Biochemist: The target is an Immunity protein 35 domain-containing protein from Actinoallomurus: MHSMTREAATRIAKLFIERTFPADQYPRIVIIDSATIESPCGWMFVYTTEKALETRDSNYGLIGAGPVLVRREDGRIVEFSSKYTPQAALQAYEQDPARFPSNG

The starting nanobody, numbered sequentially along its chain, is: QVQLVESGGGLVQAGGSLRLSCAASGFTFSSYAMGWYRQAPGKQRELVAAITTRGNPQYADFVEGRFTISRGNAKNTVYLQMNSLSVEDTAVYYCATFEWDGGYFHVAYWGQGTQVTVSS

Backbone model:
Amino acid sequence: MHSMTREAATRIAKLFIERTFPADQYPRIVIIDSATIESPCGWMFVYTTEKALETRDSNYGLIGAGPVLVRREDGRIVEFSSKYTPQAALQAYEQDPARFPSNG
Amino acid sequence: QVQLVESGGGLVQAGGSLRLSCAASGFTFSSYAMGWYRQAPGKQRELVAAITTRGNPQYADFVEGRFTISRGNAKNTVYLQMNSLSVEDTAVYYCATFEWDGGYFHVAYWGQGTQVTVSS
């Protein structure tokens, strides 16, 4: 496997979501495709409950879910605090990747 | 101008309790989700608790039932009752407002923070 695709990165992000928000404790969580940011270092994803997207009602929204980067180089996840917007998280990562260790 | 002013922090012994308050002004308080974040030295600022406009709370896993968030819309104030405190709860606690971006929340405004120090 010589290059990461957006499709592969999306599958990795979905697996992270399933591990982080088990279906027996949380409503269905989905990636917000329109908010995904592609960059040379990877893909930044944001996600929320499916119901919040379907209803556009913030009372179903997932609060405190930080964006996640799937790294292009190795497919590893970098988790960000929910204090970051996806744009700010990507900027912070690009400036100093060592601040944001990946997990496997 | 939006202002969020935290109070109620201080020094407390492990096992003790504190009640944080955040007085809000400059916006329609009842129209925004509110929350508490904390930041310990060397760590990222992390969510502790959040509360929707309808009063539905969400908590970080580490809270483990020890904290309760509430809001008083008539007083434009969000509260965090913190019980069974441990040294790991030592941090600056920040009040936040959330803006809804049509799919997810992001923090729009931060308070200045209040120090909570838990001694062993």
């Amino acid at each position: 496997m010589h290059s990461m695709t957006r499709e592969a990165a999306t599958r990795i992000a979905k697996l992270f979501i399933e591990r982080t928000f088990p279906a027996d404790q949380y409503p269905r969580i989905v990636i917000i495709d329109s908010a995904t940011i592609e960059s040379p270092c990877g893909w930044m994803f944001v996600y929320t409950t499916e119901k919040a997207l379907e209803t556009r009602d913030s009372n179903y929204g997932l609060i405190g879910a930080g964006p996640v980067l799937v790294r292009r180089e190795d497919g590893r996840i970098v988790e960000f605090s929910s204090k970051y917007t996806p744009q700010a998280a990507l900027q912070a990562y690009e400036q100093d990747p060592a601040r944001f260790p990946s997990n496997g | 101008q939006v202002q969020l002013v935290e109070s109620g922090g201080g020094l407390v012994q492990a096992g003790g309790s504190l009640r944080l308050s955040c007085a809000a002004s400059g916006f329609t308080f009842s129209s925004y989700a509110m929350g508490w974040y904390r930041q310990a030295p060397g760590k990222q600022r992390e969510l502790v608790a959040a509360i929707t406009t309808r009063g539905n709370p969400q908590y970080a896993d580490f809270v483990e039932g020890r904290f309760t968030i509430s809001r008083g819309n008539a007083k434009n104030t969000v509260y965090l009752q913190m019980n069974s405190l441990s040294v790991e709860d030592t941090a600056v606690y920040y009040c936040a407002t959330f803006e809804w971006d049509g799919g997810y929340f992001h923090v729009a405004y931060w308070g200045q923070g209040t120090q909570v120090t838990v001694s062993s």

Structural biologist: Every structure and outcome here is a computed prediction, with nothing measured in a lab.

Biochemist: The first step combines F98Y, Y104G and F105S. Binder Phe98 rests on target Ile63, Tyr104 on target Ile32, Val46 and Pro86, and Phe105 on target Ser58 and Gly61 through Ile63. Would this variant outcompete the starting design, our reference?

Structural biologist: No, plausibly it would lose badly. No reliable pose emerges. Removing two contacting rings probably costs packing, but no single swap can be blamed.

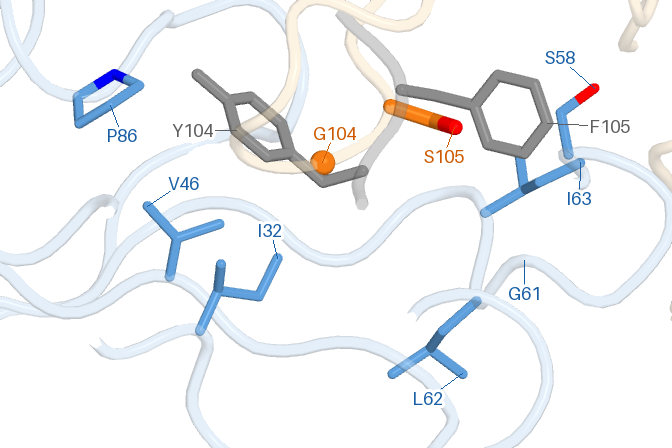
F105S and Y104G near target Ile32, Val46, Ile63 and Pro86, with old side chains gray, new ones orange and target residues blue. Throughout, dashed lines are the polar contacts of just the one model drawn; some don't hold up in repeat predictions, and the text doesn't count them.

Biochemist: Next come A33D, R54G and Q58Y. Binder Ala33 grazes target Ile63, Arg54 pairs with target Asp57, and Gln58 hydrogen-bonds to the target backbone at Gly61 and Ile63. Does this variant hold on as well?

Structural biologist: No, it is predicted to hold on far less well. Its placement is too uncertain to read contacts, and the three effects can't be separated.

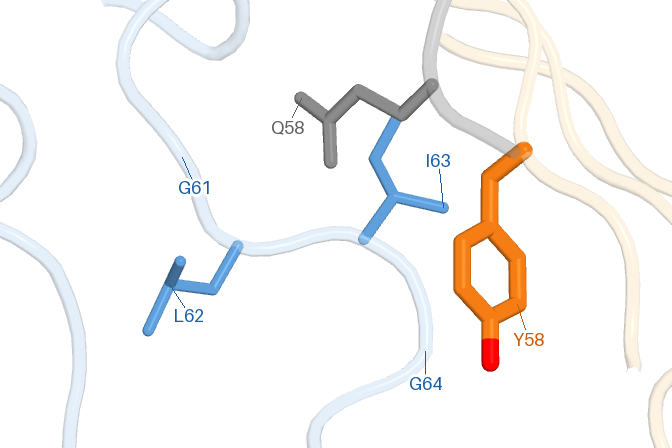
Q58Y beside target Gly61, Leu62, Ile63 and Gly64.

Biochemist: Now F105Y, H106Y and V107T, in CDR3. Binder Phe105 lies along the target's Ser58 to Ile63 stretch, His106 touches target Thr85, and Val107 has no steady partner. Would this bind less well?

Structural biologist: No, it is predicted to bind better, and becomes the reference. Binder Tyr105 hydrogen-bonds to target Ser58's backbone, while Tyr106 only skims the surface. Binder Thr107 meets target Lys83 and bonds to target Ser82, including backbone to backbone. Elsewhere, binder Asn56 and Asp61 gain hydrogen bonds as Arg45 and Thr53 lose theirs. The new polar pairings may help, but credit belongs to the set.

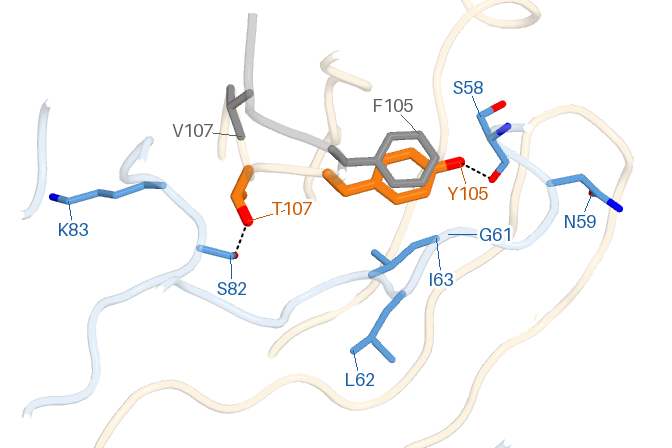
F105Y and V107T with target Ser58, Ile63, Ser82 and Lys83.

Biochemist: R54T replaces the CDR2 arginine that forms a salt bridge with target Asp57 and leans on target Asn59. Would it outcompete the reference?

Structural biologist: No, plausibly it would lose. Threonine hydrogen-bonds to Asn59, but that apparently cannot make up for the missing charge pair.

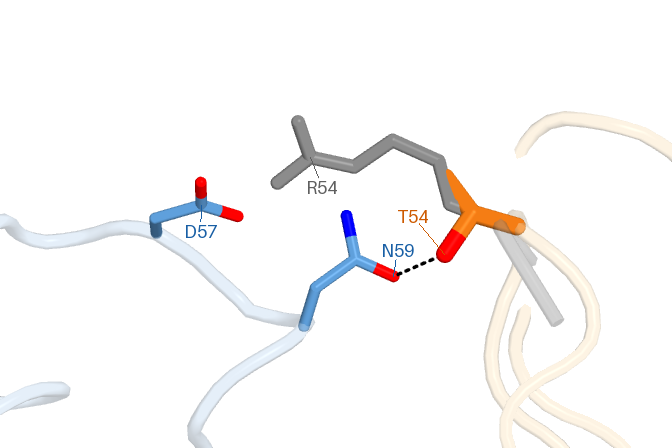
R54T beside target Asp57 and Asn59.

Biochemist: R54G removes that same side chain from beside target Asp57. Does the variant hold on as well?

Structural biologist: No, its predicted hold is weaker. Glycine offers only a backbone hydrogen bond to target Asn59. Both replacements lose the salt bridge, suggesting that the positive charge matters.

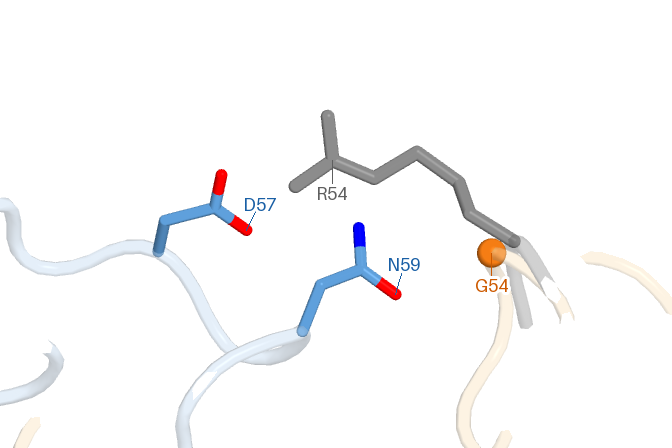
R54G beside target Asp57 and Asn59.

Biochemist: F98R changes the CDR3 ring resting on target Ile63. Would it bind less well?

Structural biologist: Yes, far less well in the prediction. Arginine still touches Ile63 and bonds to the target backbone there and at Ser82, but binder Thr107 loses its backbone pairing with Ser82. A charge beside a hydrophobic side chain probably costs more than the new bonds repay.

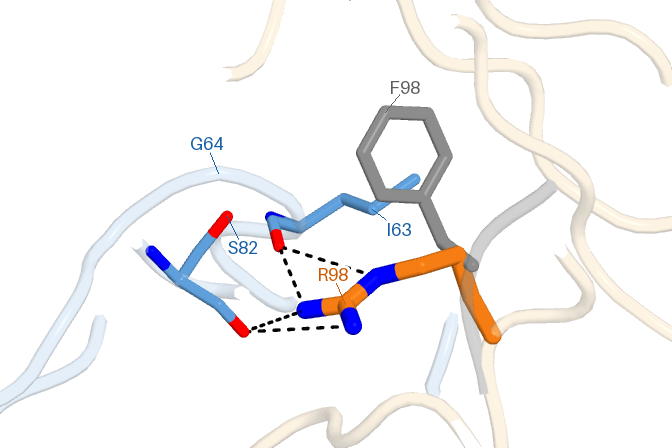
F98R with target Ile63, Gly64 and Ser82.

Biochemist: T52F replaces a CDR2 threonine that touches and hydrogen-bonds to target Asn59. Would it outcompete the reference?

Structural biologist: Yes, plausibly it would, and the swap is kept. The ring spans target Asn59, Gly61 and Ile63, while binder Thr53 takes up hydrogen bonding to Asn59 and binder Leu47 reaches Ile63. Binder Gln58 loses its bond to Gly61, but covering more of this loop seems worth that price.

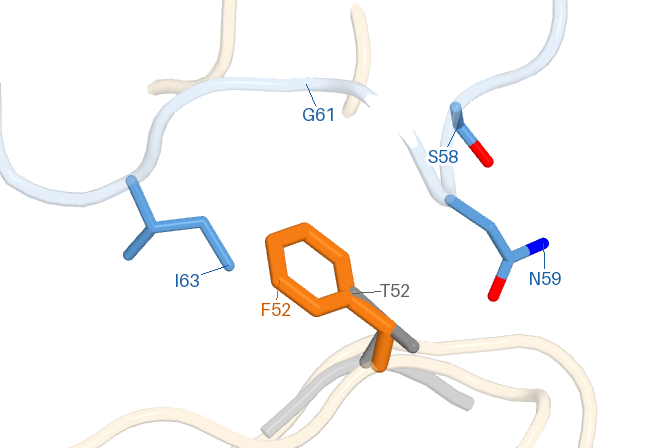
T52F with target Asn59, Gly61 and Ile63.

Biochemist: W100Y changes the CDR3 tryptophan lying against target Ser58 and Gly61. Does this variant hold on as well?

Structural biologist: Yes, and it is expected to hold even better, so it becomes the reference. Tyrosine keeps only the Ser58 contact. Nearby, binder Tyr104 trades target Ile32 for Pro67 and bonds to target Tyr84's backbone. The smaller ring may let CDR3 settle more favorably.

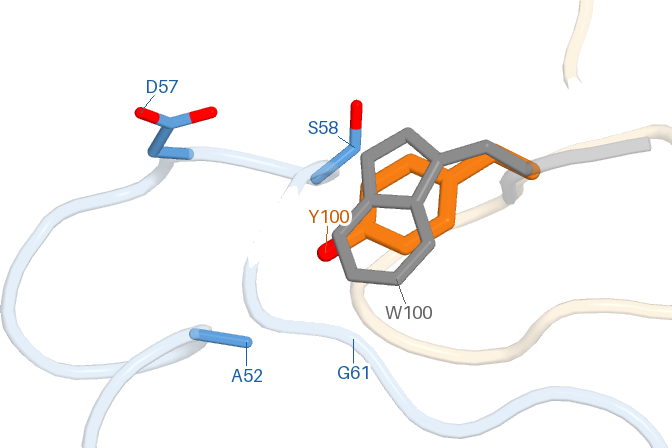
W100Y with target Ala52, Asp57, Ser58 and Gly61.

Biochemist: A50V enlarges a CDR2 alanine that touches target Ile63. Would it bind less well?

Structural biologist: Yes, predicted binding falls sharply. Valine still meets Ile63, but binder Gln58 loses its grip on that residue, and framework Tyr37 loses its bond to target Ser82. There is probably too little room for two extra methyl groups without disturbing the neighbors.

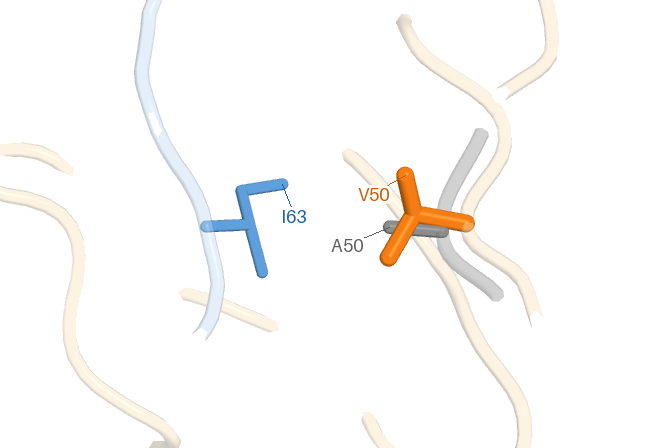
A50V beside target Ile63.

Biochemist: The next step is A33R, in CDR1, where alanine just brushes target Ile63. Would it outcompete the reference?

Structural biologist: No, plausibly it would lose by a wide margin. With no dependable pose, I can only suspect that a long, charged side chain fits poorly so near Ile63.

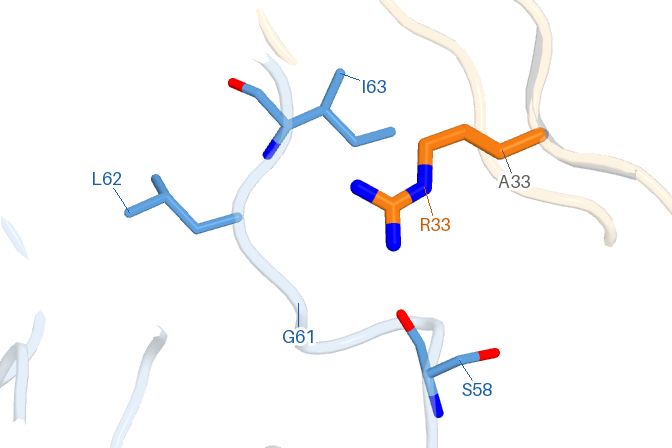
A33R laid onto the earlier design's pose, near target Ser58, Gly61, Leu62 and Ile63.

Biochemist: Y105L replaces the binder tyrosine that hydrogen-bonds to target Ser58 and covers Ser58, Gly61 and Ile63. Does it hold on as well?

Structural biologist: No, the modelled hold is much weaker. Leucine touches target Gly61, Leu62 and Ile63 but misses Ser58, which both phenylalanine and tyrosine reach. The ring's reach, perhaps helped by the hydroxyl, seems to offer more than hydrophobicity alone.

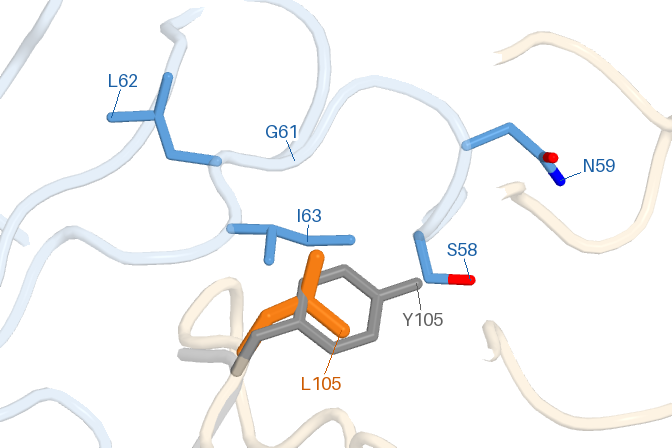
Y105L with target Ser58, Gly61, Leu62 and Ile63.

Biochemist: Q58F changes the CDR2 glutamine that lies against target Ile63 and bonds to its backbone. Would it bind less well?

Structural biologist: Yes, it is predicted to bind far less well. Phenylalanine finds no lasting contact, and binder Asp61 loses its bond to target Tyr26. Backbone groups favor polar partners, so the glutamine amide is probably what suits this spot.

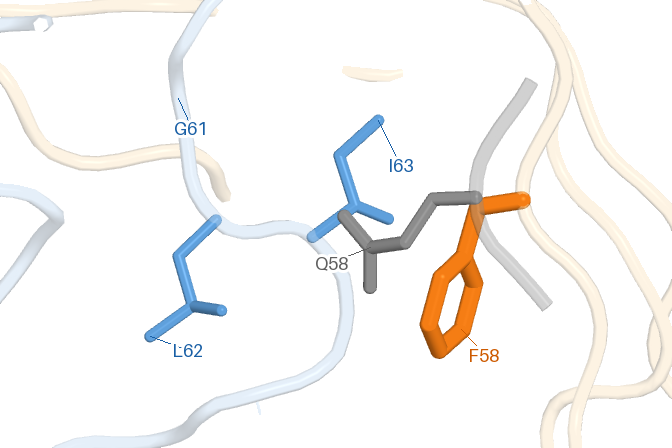
Q58F beside target Gly61, Leu62 and Ile63.

Biochemist: F52M puts a flexible chain where the binder's ring spans target Asn59, Gly61 and Ile63. Would it outcompete the reference?

Structural biologist: No, plausibly it would lose heavily. Methionine reaches Asn59 and Ile63 but not Gly61, and binder Asn56 loses its bond to Asn59's backbone. A flexible chain may be a poor substitute for a broad, flat face.

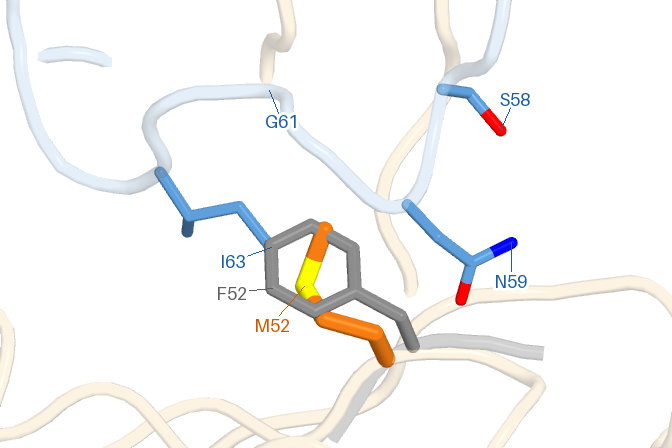
F52M with target Asn59, Gly61 and Ile63.

Biochemist: F52T restores the original threonine in place of that ring on the target loop. Does it hold on as well?

Structural biologist: No, it is expected to hold on less well. Threonine regains its hydrogen bond to target Asn59, but no longer covers Gly61 or Ile63, and binder Thr53 lets go of Asn59. This supports the ring's value even with binder Tyr100 present.

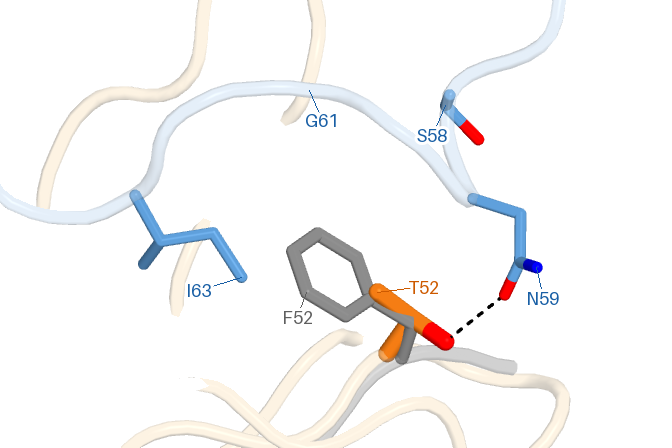
F52T with target Asn59, Gly61 and Ile63.

Biochemist: F52N offers an amide to the same three target residues. Would it bind less well?

Structural biologist: Yes, far less well by prediction. Asparagine touches only target Asn59, bonding to its backbone, while binder Leu47 leaves target Ile63. A local hydrogen bond again seems unable to replace broad packing.

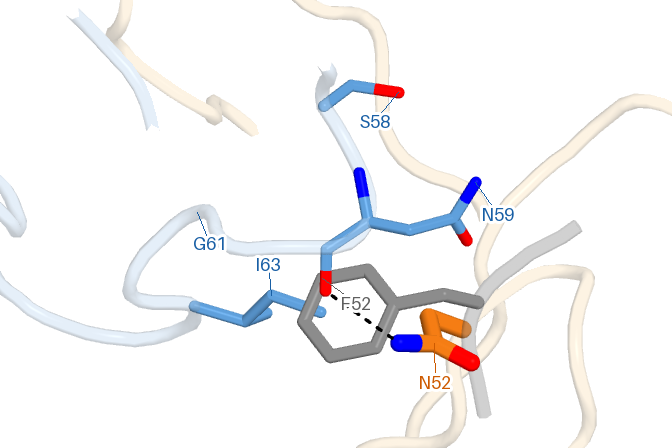
F52N with target Asn59, Gly61 and Ile63.

Biochemist: G103N adds a side chain to the CDR3 glycine whose backbone bonds to target Thr48. Would it outcompete the reference?

Structural biologist: No, plausibly it would lose. Asparagine touches target Ile32, but the Thr48 bond disappears. Glycine may permit a backbone shape that this bond needs.

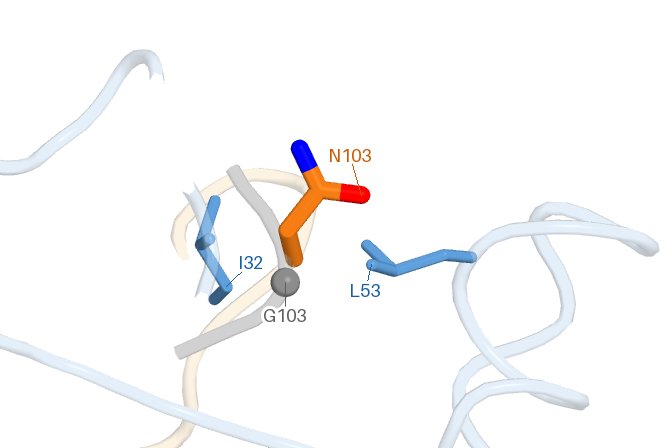
G103N near target Ile32 and Leu53.

Biochemist: F52V puts a small, branched hydrophobe where the binder's ring covers target Asn59, Gly61 and Ile63. Does it hold on as well?

Structural biologist: No, its computed hold is far weaker. Valine reaches only Asn59, and binder Asn56 and Tyr105 each lose a hydrogen bond. Only phenylalanine also covers Gly61, which may explain its lead. Why threonine suffers less than the other replacements is less clear, though it alone among them preserves the Asn56 bond.

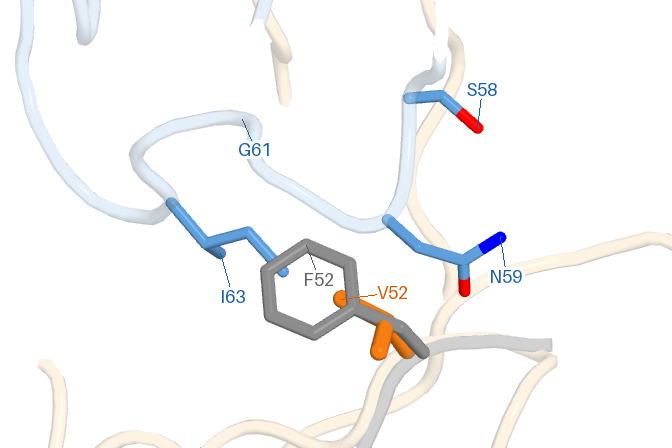
F52V with target Asn59, Gly61 and Ile63.

Biochemist: Which design comes out best overall?

Structural biologist: The one carrying T52F, W100Y, F105Y, H106Y and V107T. It has a confidently modelled interface and is predicted to bind far better than the start: QVQLVESGGGLVQAGGSLRLSCAASGFTFSSYAMGWYRQAPGKQRELVAAIFTRGNPQYADFVEGRFTISRGNAKNTVYLQMNSLSVEDTAVYYCATFEYDGGYYYTAYWGQGTQVTVSS

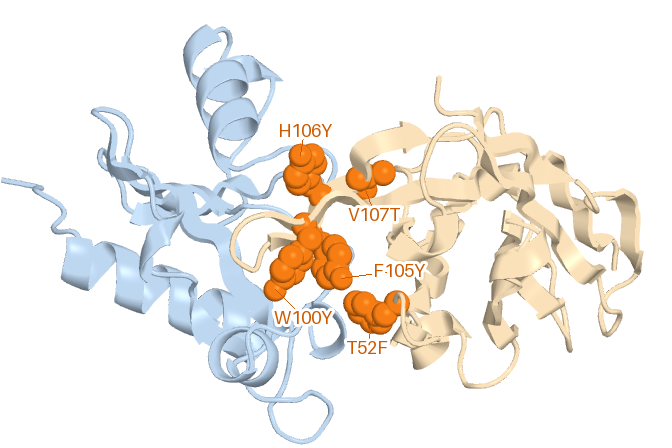
The whole final complex, with the target pale blue, the binder pale orange and side chains that differ from the start as orange spheres.

Biochemist: So what does this target want from a binder?

Structural biologist: The predictions favor covering the target's Asp57 to Ile63 stretch with aromatic rings and bordering them with polar partners. On the binder, that means phenylalanine at 52 and 98, tyrosine at 105, and tyrosine over tryptophan at 100. Binder Arg54 supplies the charge for target Asp57, and binder Gln58 the amide for target Ile63's backbone.

Beyond that stretch, binder Gly103 bonds to target Thr48, Tyr104 lies against target Val46, Pro67 and Pro86, and Thr107 pairs with target Ser82, although no swap isolates binder positions 104 or 107.

The predictions also favor keeping alanine at binder positions 33 and 50. They disfavor extra bulk there, arginine at 33 or 98 beside target Ile63, and giving up the rings at 52, 98 or 105, even in exchange for new hydrogen bonds.